# Substitutions in a minibinder against an archaeal DUF4258 protein

The surface covered by the binder was a patch of β-sheet, flanked by helices, on a DUF4258 domain-containing protein from Archaea. It mixed hydrophobic side chains with tyrosines, histidines and arginines, and one flanking helix contributed a pair of aspartates.

Target sequence: MDLTIVKSHDGIKGKLLEINVDKKSIKIIFTWHALDSMRDYDISIETVLEHLLFAEEIIRGHGGRFIAHRKLNDHLTRVVYEYEKDHITVVTFYISYVNRYFKGGIYEDKILP

Starting minibinder, 94 residues: SLRERLARRFARLVRERGLSPRNALDAAREVLREAYRLGFSPRQLHELTDAMFDEYVDLLRSEAGMSEEEAAARARSVMDYVHQFVIPDLFANQ

A model of the two together, with the target as the first chain:
């Protein structure tokens, strides 16, 4: 419902955010590559957080990684993430096509219980 | 365009080496490494993967006789690995 960035600071691997969503606290690290990709697409970090946490589909990827999908007309945002000890790392972000990657709204992971 | 030439290079490598997912992945890695050295941004690398996807589907259909659905599924599997590991690795220690 409501998404609030409580803390934001830069670390060695990227930007670390502490997020409150419906009285729950989540730590998310965006790698420097992911931030560069979001900038290249001119998409705000707030938008990518929304697409990750309120995804319309989550696909299990390779090697313990997941891909969160959200539709933008005929395009599809793809947020690649993985779990670490006490946080989620967003590995990369990019935009592709619904007809290529969208599987119809399935969820193979649940970030917000 | 440079993107189109690199995608055709990918197709040529797959055609010459074989259409298996392993060969396609290796070819994609080589082409993406070259594109990265040429200064492609993250978005440009991803757009190149869209072109390589199309080339791989075309090869699987024309040379392996796969249906569009089968070819697309194989191409998705290869490109999902590329997006999750190959492209991020180019930026990780570079």
């Amino acid at each position: 419902m409501d998404l609030t960035i409580v803390k934001s600071h830069d670390g060695i691997k990227g930007k670390l955010l502490e997020i409150n969503v419906d009285k729950k606290s989540i730590k998310i690290i965006f790698t420097w590559h992911a931030l560069d990709s979001m900038r290249d697409y001119d998409i705000s970090i707030e938008t990518v957080l929304e697409h990750l946490l309120f995804a319309e589909e989550i696909i299990r990827g390779h090697g313990g990684r997941f891909i969160a999908h959200r539709k933008l007309n005929d395009h599809l945002t793809r947020v690649v993430y993985e779990y670490e000890k006490d946080h989620i790392t967003v590995v990369t972000f990019y935009i592709s096509y619904v007809n290529r990657y969208f599987k119809g709204g399935i969820y193979e992971d649940k970030i917000l219980p | 365009s440079l993107r189109e030439r690199l995608a055709r290079r990918f197709a040529r490598l797959v055609r010459e080496r074989g259409l298996s997912p392993r060969n396609a992945l290796d070819a994609a890695r080589e082409v993406l490494r070259e594109a990265y050295r040429l200064g492609f941004s993250p978005r440009q690398l991803h757009e190149l993967t869209d072109a390589m996807f199309d080339e791989y589907v075309d090869l699987l259909r024309s040379e392996a006789g796969m249906s569009e659905e089968e070819a697309a599924a194989r191409a998705r599997s290869v490109m999902d690995y590329v997006h999750q590991f190959v492209i991020p690795d180019l930026f990780a220690n570079q």

The binder met this surface mainly through its third and fourth helices. Helix 3 reached from the target's His33 and Asp40 to Arg100, while helix 4 lay across the target strands bearing His62, Arg65, Arg78 and Tyr94. Each round tested one or two substitutions on the running best and was judged against it. All structures and all gains or losses in binding were computed, and none was checked by experiment.

## Round 1: P88M

With P88M, predicted affinity fell sharply. The binder's Pro88, in helix 4, had rested against target His33, Val91 and Thr92, and the methionine variant could not be placed reliably. The compact ring may have suited this spot better than a long side chain.

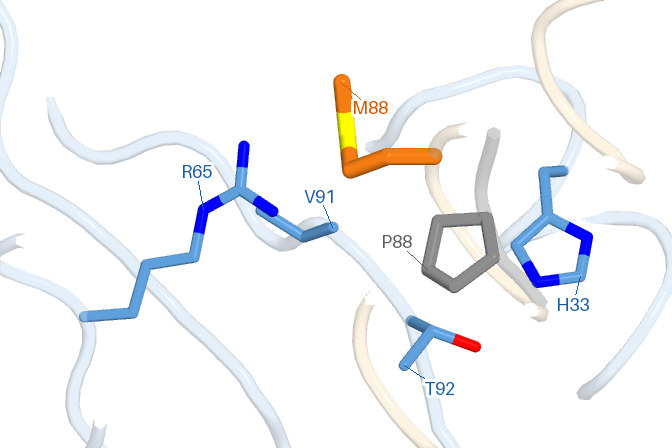
P88M laid onto the earlier pose, with the old side chain gray, the new one orange, and target His33, Arg65, Val91 and Thr92 blue. In every panel, a dashed line is a polar contact in that particular model; the text follows the consensus of the predictions, so the two can differ.

## Round 2: R76Y

R76Y left predicted binding essentially unchanged and was not kept. In helix 4, Arg76 had hydrogen-bonded to the backbone of target Arg100 and leaned on Tyr101. Tyrosine gave up that bond but touched both Tyr101 and Lys103. Elsewhere, binder Phe85 reached target Gly63, and binder His83 lost its hydrogen bond to target Tyr94. Gains and losses apparently balanced.

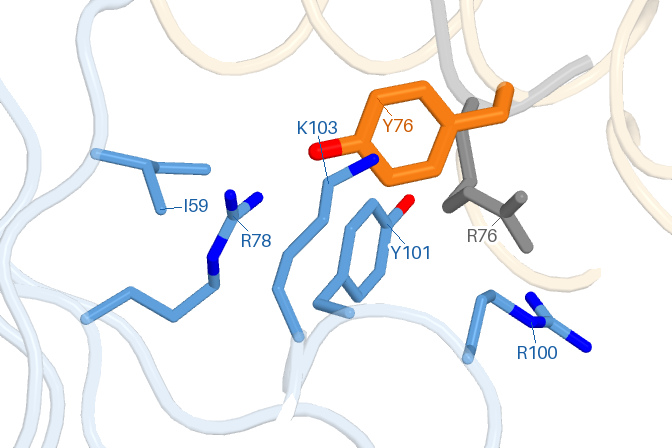
R76Y beside target Arg100, Tyr101 and Lys103.

## Round 3: D50E

The D50E variant was predicted to bind much more weakly. Asp50, in helix 3, had hydrogen-bonded to target Ser96, touched Tyr97, and held Arg100 through a salt bridge and a backbone hydrogen bond. Glutamate preserved the charge yet gave no trustworthy complex, so negative charge alone was evidently insufficient here.

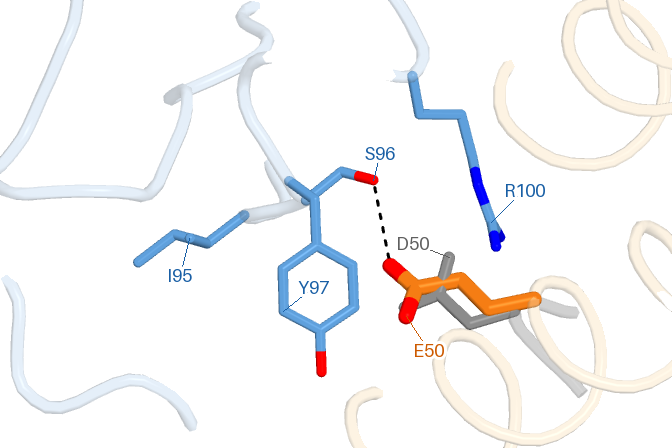
D50E among target Ser96, Tyr97 and Arg100.

## Round 4: P21A/H46F

P21A/H46F greatly improved predicted binding and replaced the starting design as the running best. Position 21, in helix 2, made no lasting target contact as either residue. In helix 3, His46 had packed against target Tyr94, whereas phenylalanine reached Thr92 as well. A larger, nonpolar ring plausibly covered this part of the sheet better, although alanine might also have steadied helix 2, and neither change was tested alone.

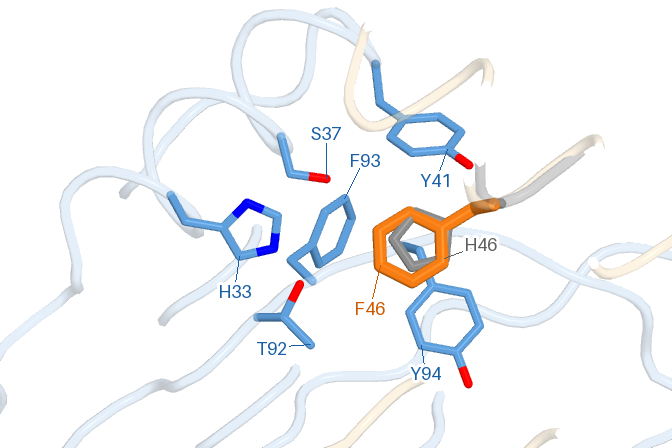
H46F with target Thr92, Phe93 and Tyr94.

## Round 5: D80W

Predicted affinity decreased steeply with D80W. The helix 4 aspartate had formed a salt bridge with target Arg78, and no dependable pose emerged for tryptophan. The lost charge pairing, the added bulk or both could have been responsible.

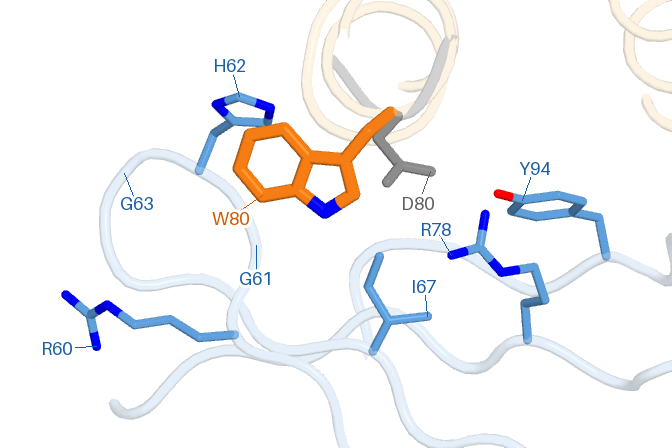
D80W laid onto the earlier pose, near target His62, Ile67, Arg78 and Tyr94.

## Round 6: D54Q/F91D

Together, D54Q/F91D strongly reduced predicted binding. In helix 3, Gln54 lost the salt bridge that aspartate had made with target Arg100. In helix 4, Asp91 only grazed target His33, where phenylalanine had packed. Binder Phe46 also slipped off target Thr92, and new packing by binder Arg76, Asp80 and Phe85 did not make up the difference. Either substitution could have driven the decline.

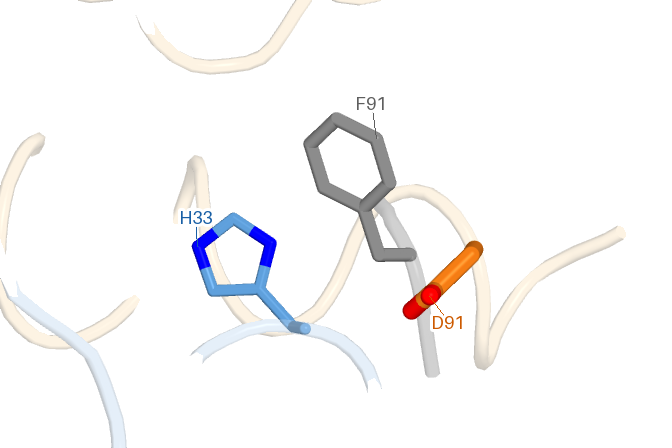
F91D next to target His33.

## Round 7: Q84E

The Q84E variant was predicted to bind more tightly and became the running best. Gln84, in helix 4, had sat against target Gly61, Ile67 and Val80, with backbone-mediated hydrogen bonds to His62 and Arg65. Glutamate retained all this, packed against both of those residues, and added a hydrogen bond to the His62 side chain. A carboxylate probably suited the neighbouring histidine and arginine better than a neutral amide did. Nearby, binder Asp80 gained contact with target Ile67, and binder His83 a hydrogen bond to target Arg78.

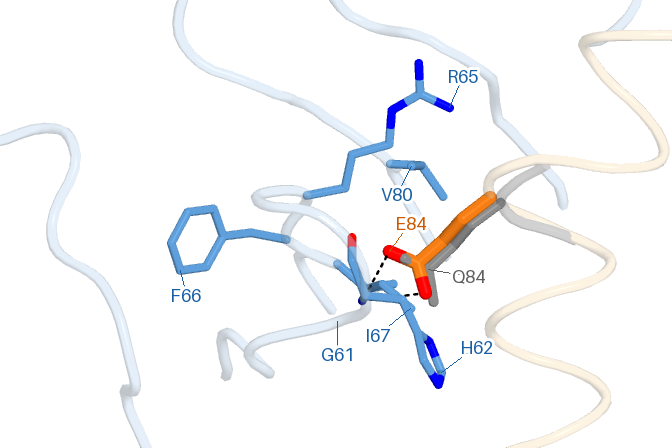
Q84E among target Gly61, His62, Arg65, Ile67 and Val80.

## Round 8: E84L/F91Y

E84L/F91Y brought a large decrease in predicted affinity. Leu84 kept the backbone hydrogen bond to target Arg65 and lay against Arg65, Phe66 and Ile67, but lost Gly61, Val80 and every link to His62. Binder Tyr91 met target His33 as phenylalanine had, while contacts shifted around binder Phe46 and Pro88. Losing the polar group at position 84 seemed the likelier cause, though it was not isolated.

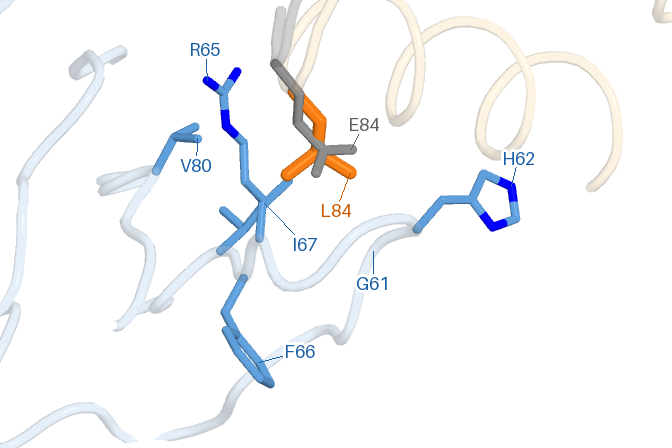
E84L with target His62, Arg65, Phe66 and Ile67.

## Round 9: F85H

Predicted binding was reduced by F85H. The helix 4 phenylalanine had lain against target His62 and Arg65. Histidine hydrogen-bonded to Arg65 and the His62 backbone but no longer packed against His62, and binder Glu84 lost its packing with Arg65. Because polar groups must shed water to pair up, the new bonds may have been worth less than the packing they replaced.

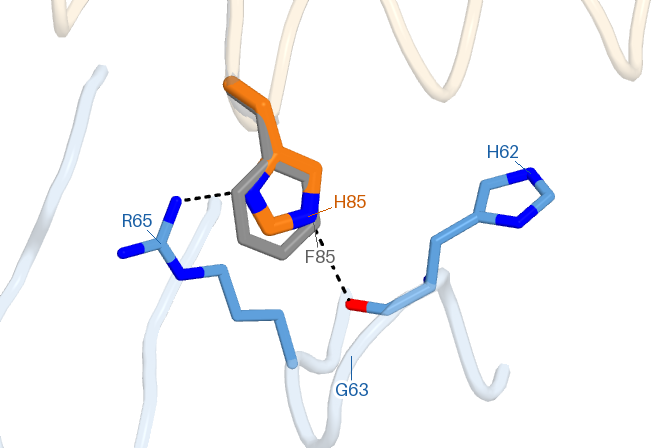
F85H beside target His62, Gly63 and Arg65.

## Round 10: D50L/R76H

With D50L/R76H, the design was predicted to bind far more weakly. Leu50 touched target Arg100 and kept the backbone hydrogen bond, but forfeited the salt bridge and the bond to Ser96. Binder His76 preserved arginine's contacts and added packing against Arg100, and binder Ser77 gained a backbone hydrogen bond to target His62. The visible losses lay at position 50, although the pairing left the cause uncertain.

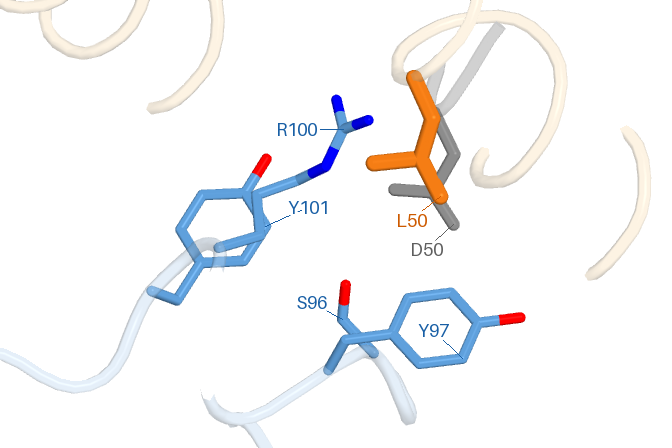
D50L near target Ser96, Tyr97, Arg100 and Tyr101.

## Round 11: R74Q

R74Q made no appreciable difference to predicted affinity and was not carried forward. Although position 74 belonged to helix 4, neither side chain engaged the target consistently, which fitted the neutral result.

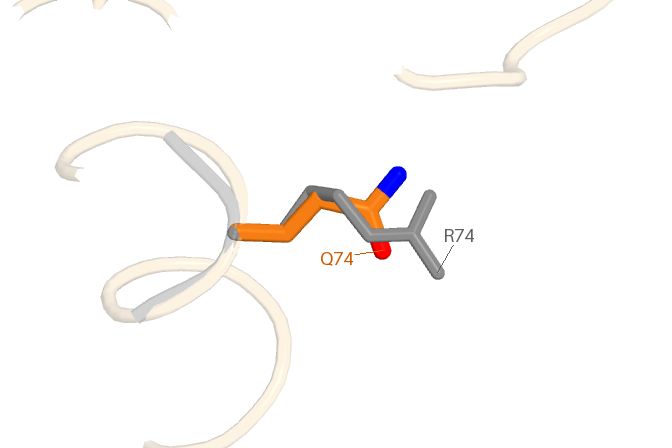
R74Q, with no target residue close enough to be drawn.

## Round 12: R43K/D50M

Predicted binding held about level with R43K/D50M, so the running best stood. In helix 3, Lys43 reproduced arginine's contacts with target Asp40 and Tyr41. Binder Met50 lost the Ser96 bond and the Arg100 salt bridge, but kept the backbone bond and settled against target Tyr97. Binder Arg76, Asp80 and His83 also shed contacts.

The contacts did not fully explain this tolerance. Flexible methionine may have recovered something against Tyr97, which leucine had not packed against, or Lys43 may have compensated. In this combination, at least, the salt bridge was dispensable.

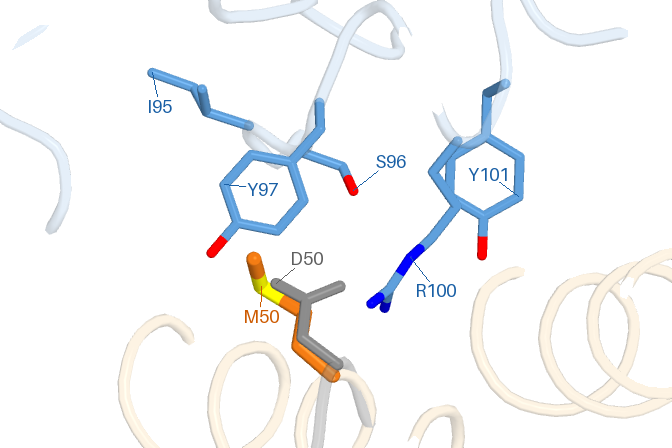
D50M among target Ser96, Tyr97 and Arg100.

## Round 13: S77N/V82A

Predicted affinity increased with S77N/V82A, and both helix 4 substitutions joined the running best. Ser77 had scarcely reached target His62, whereas the longer asparagine hydrogen-bonded to it. Binder position 82 had no persistent target contact before or after, and binder His83 lost its bond to target Arg78. The new link to His62 offered the simplest explanation, but an effect of Ala82 within the binder could not be excluded.

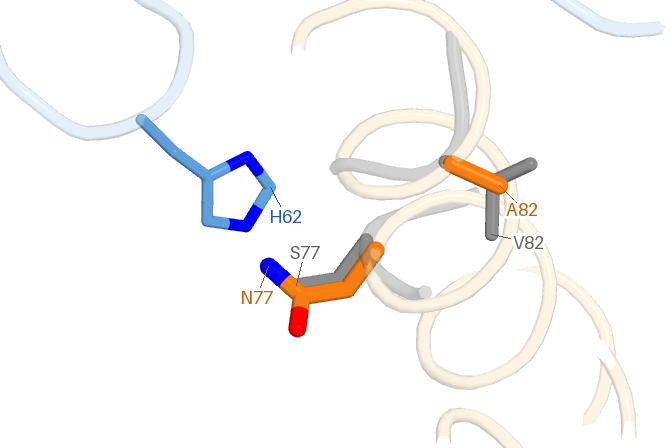
S77N/V82A with target His62.

## Round 14: F53R/P88L

F53R/P88L severely reduced predicted binding. Phe53, in helix 3, had rested on target Arg100, and binder Pro88 on target His33, Val91 and Thr92. The variant had no reliable pose. Arginine may have been repelled by Arg100, and leucine may have fitted poorly where methionine had already fared badly.

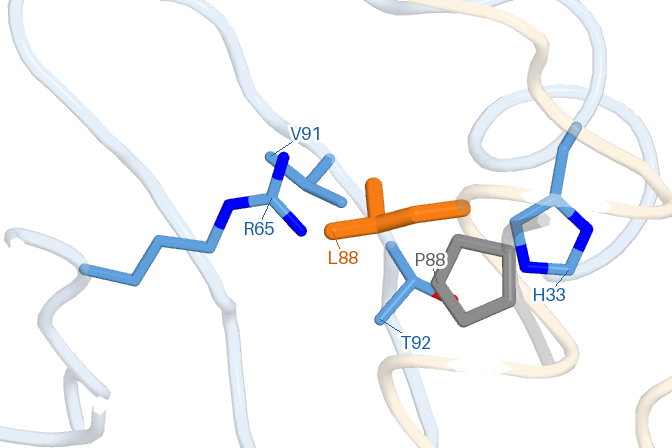
P88L laid onto the earlier pose, near target His33, Val91 and Thr92.

## Round 15: P42Y/P88Y

The P42Y/P88Y design was predicted to bind much more weakly. In helix 3, Tyr42 kept proline's packing with target His33, Asp36 and Ser37 and added hydrogen bonds to His33 and Asp40. However, binder Tyr88 and Phe46 both lost target Thr92, binder Ser41 lost its bond to Asp40, and binder Asp50 traded its backbone bond to Arg100 for packing. These scattered changes suggested that one or both bulky rings had disturbed the seating of the binder.

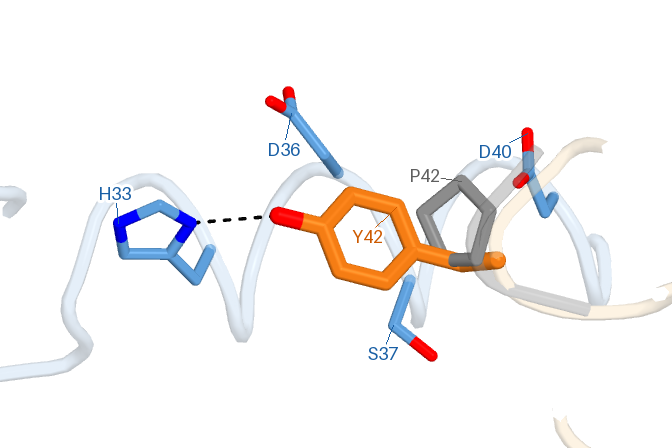
P42Y beside target His33, Asp36, Ser37 and Asp40.

## Round 16: E84Q

The reversion E84Q decreased predicted affinity. Glutamine lost the hydrogen bond to the side chain of target His62 and the packing against Arg65, although binder Asn77 gained a backbone bond to His62. This mirrored round 7 and supported a preference for glutamate over its similarly shaped amide.

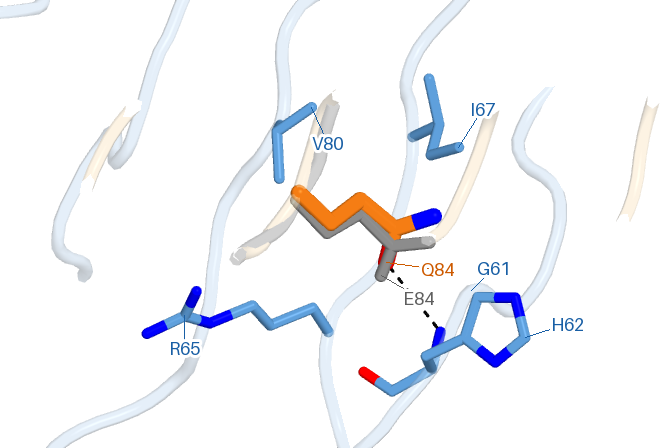
E84Q among target Gly61, His62, Arg65, Ile67 and Val80.

## Round 17: P42V/P88L

A large drop in predicted affinity followed P42V/P88L. Both binder prolines had touched target His33, and without them the complex could not be modelled convincingly. The result matched the other replacements of Pro88 and therefore said little about valine at position 42.

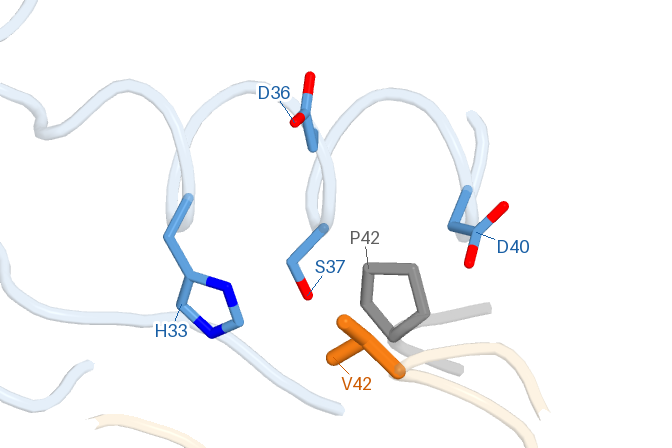
P42V near target His33, Asp36, Ser37 and Asp40.

## Round 18: F53E/P88L

Predicted binding was greatly reduced with F53E/P88L. Glutamate might in principle have paired with target Arg100, where binder Phe53 had packed, but no credible pose emerged. Opposite charges at position 53 had now fared alike, pointing to the shared P88L, the loss of the aromatic ring, or both.

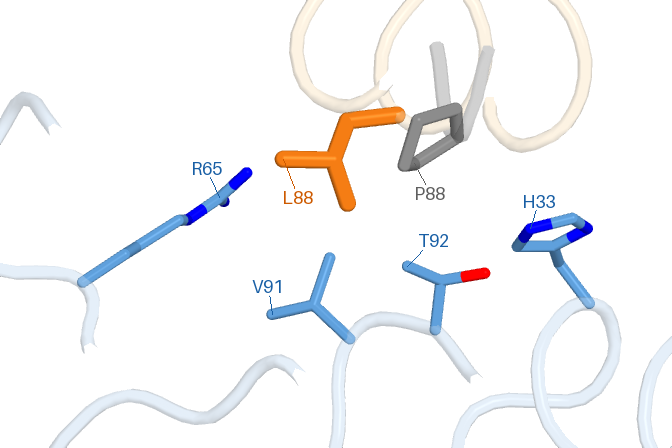
P88L laid onto the earlier pose, with target His33, Arg65, Val91 and Thr92.

## The overall best: P21A/H46F/S77N/V82A/Q84E

The best design combined the substitutions of rounds 4, 7 and 13. It was predicted to bind far more tightly than the starting design, and its interface was modelled with confidence.

Final sequence: SLRERLARRFARLVRERGLSARNALDAAREVLREAYRLGFSPRQLFELTDAMFDEYVDLLRSEAGMSEEEAAARARNVMDYAHEFVIPDLFANQ

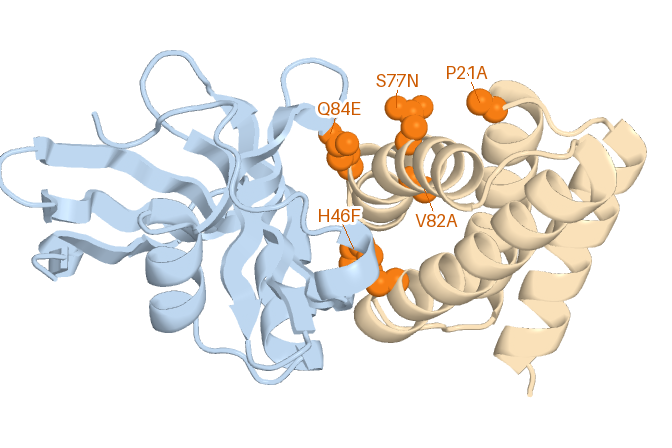
The whole final complex, with the target pale blue, the binder pale orange and the side chains that differ from the start as orange spheres.

Against this target, the predictions favored well-matched polar groups around its His62 and Arg65. Glutamate at binder position 84 had the firmest support, having been tested in both directions, and phenylalanine was preferred to histidine beside it at 85. The predictions also favored asparagine at 77, reaching target His62, and phenylalanine at 46, covering target Thr92 and Tyr94, though each arrived with a second substitution.

Elsewhere they favored keeping the binder's aspartate at 80 opposite target Arg78, its compact proline at 88, and its aspartate at 50 near target Arg100, although methionine at 50 was tolerated alongside Lys43. The case for retaining binder Pro42, Phe53, Asp54 and Phe91 rested only on paired changes, while positions 43, 74 and 76 allowed some variation. The clearest things to avoid, for predicted affinity, were larger side chains at 88, tryptophan at 80, glutamate at 50 and loss of the carboxylate at 84.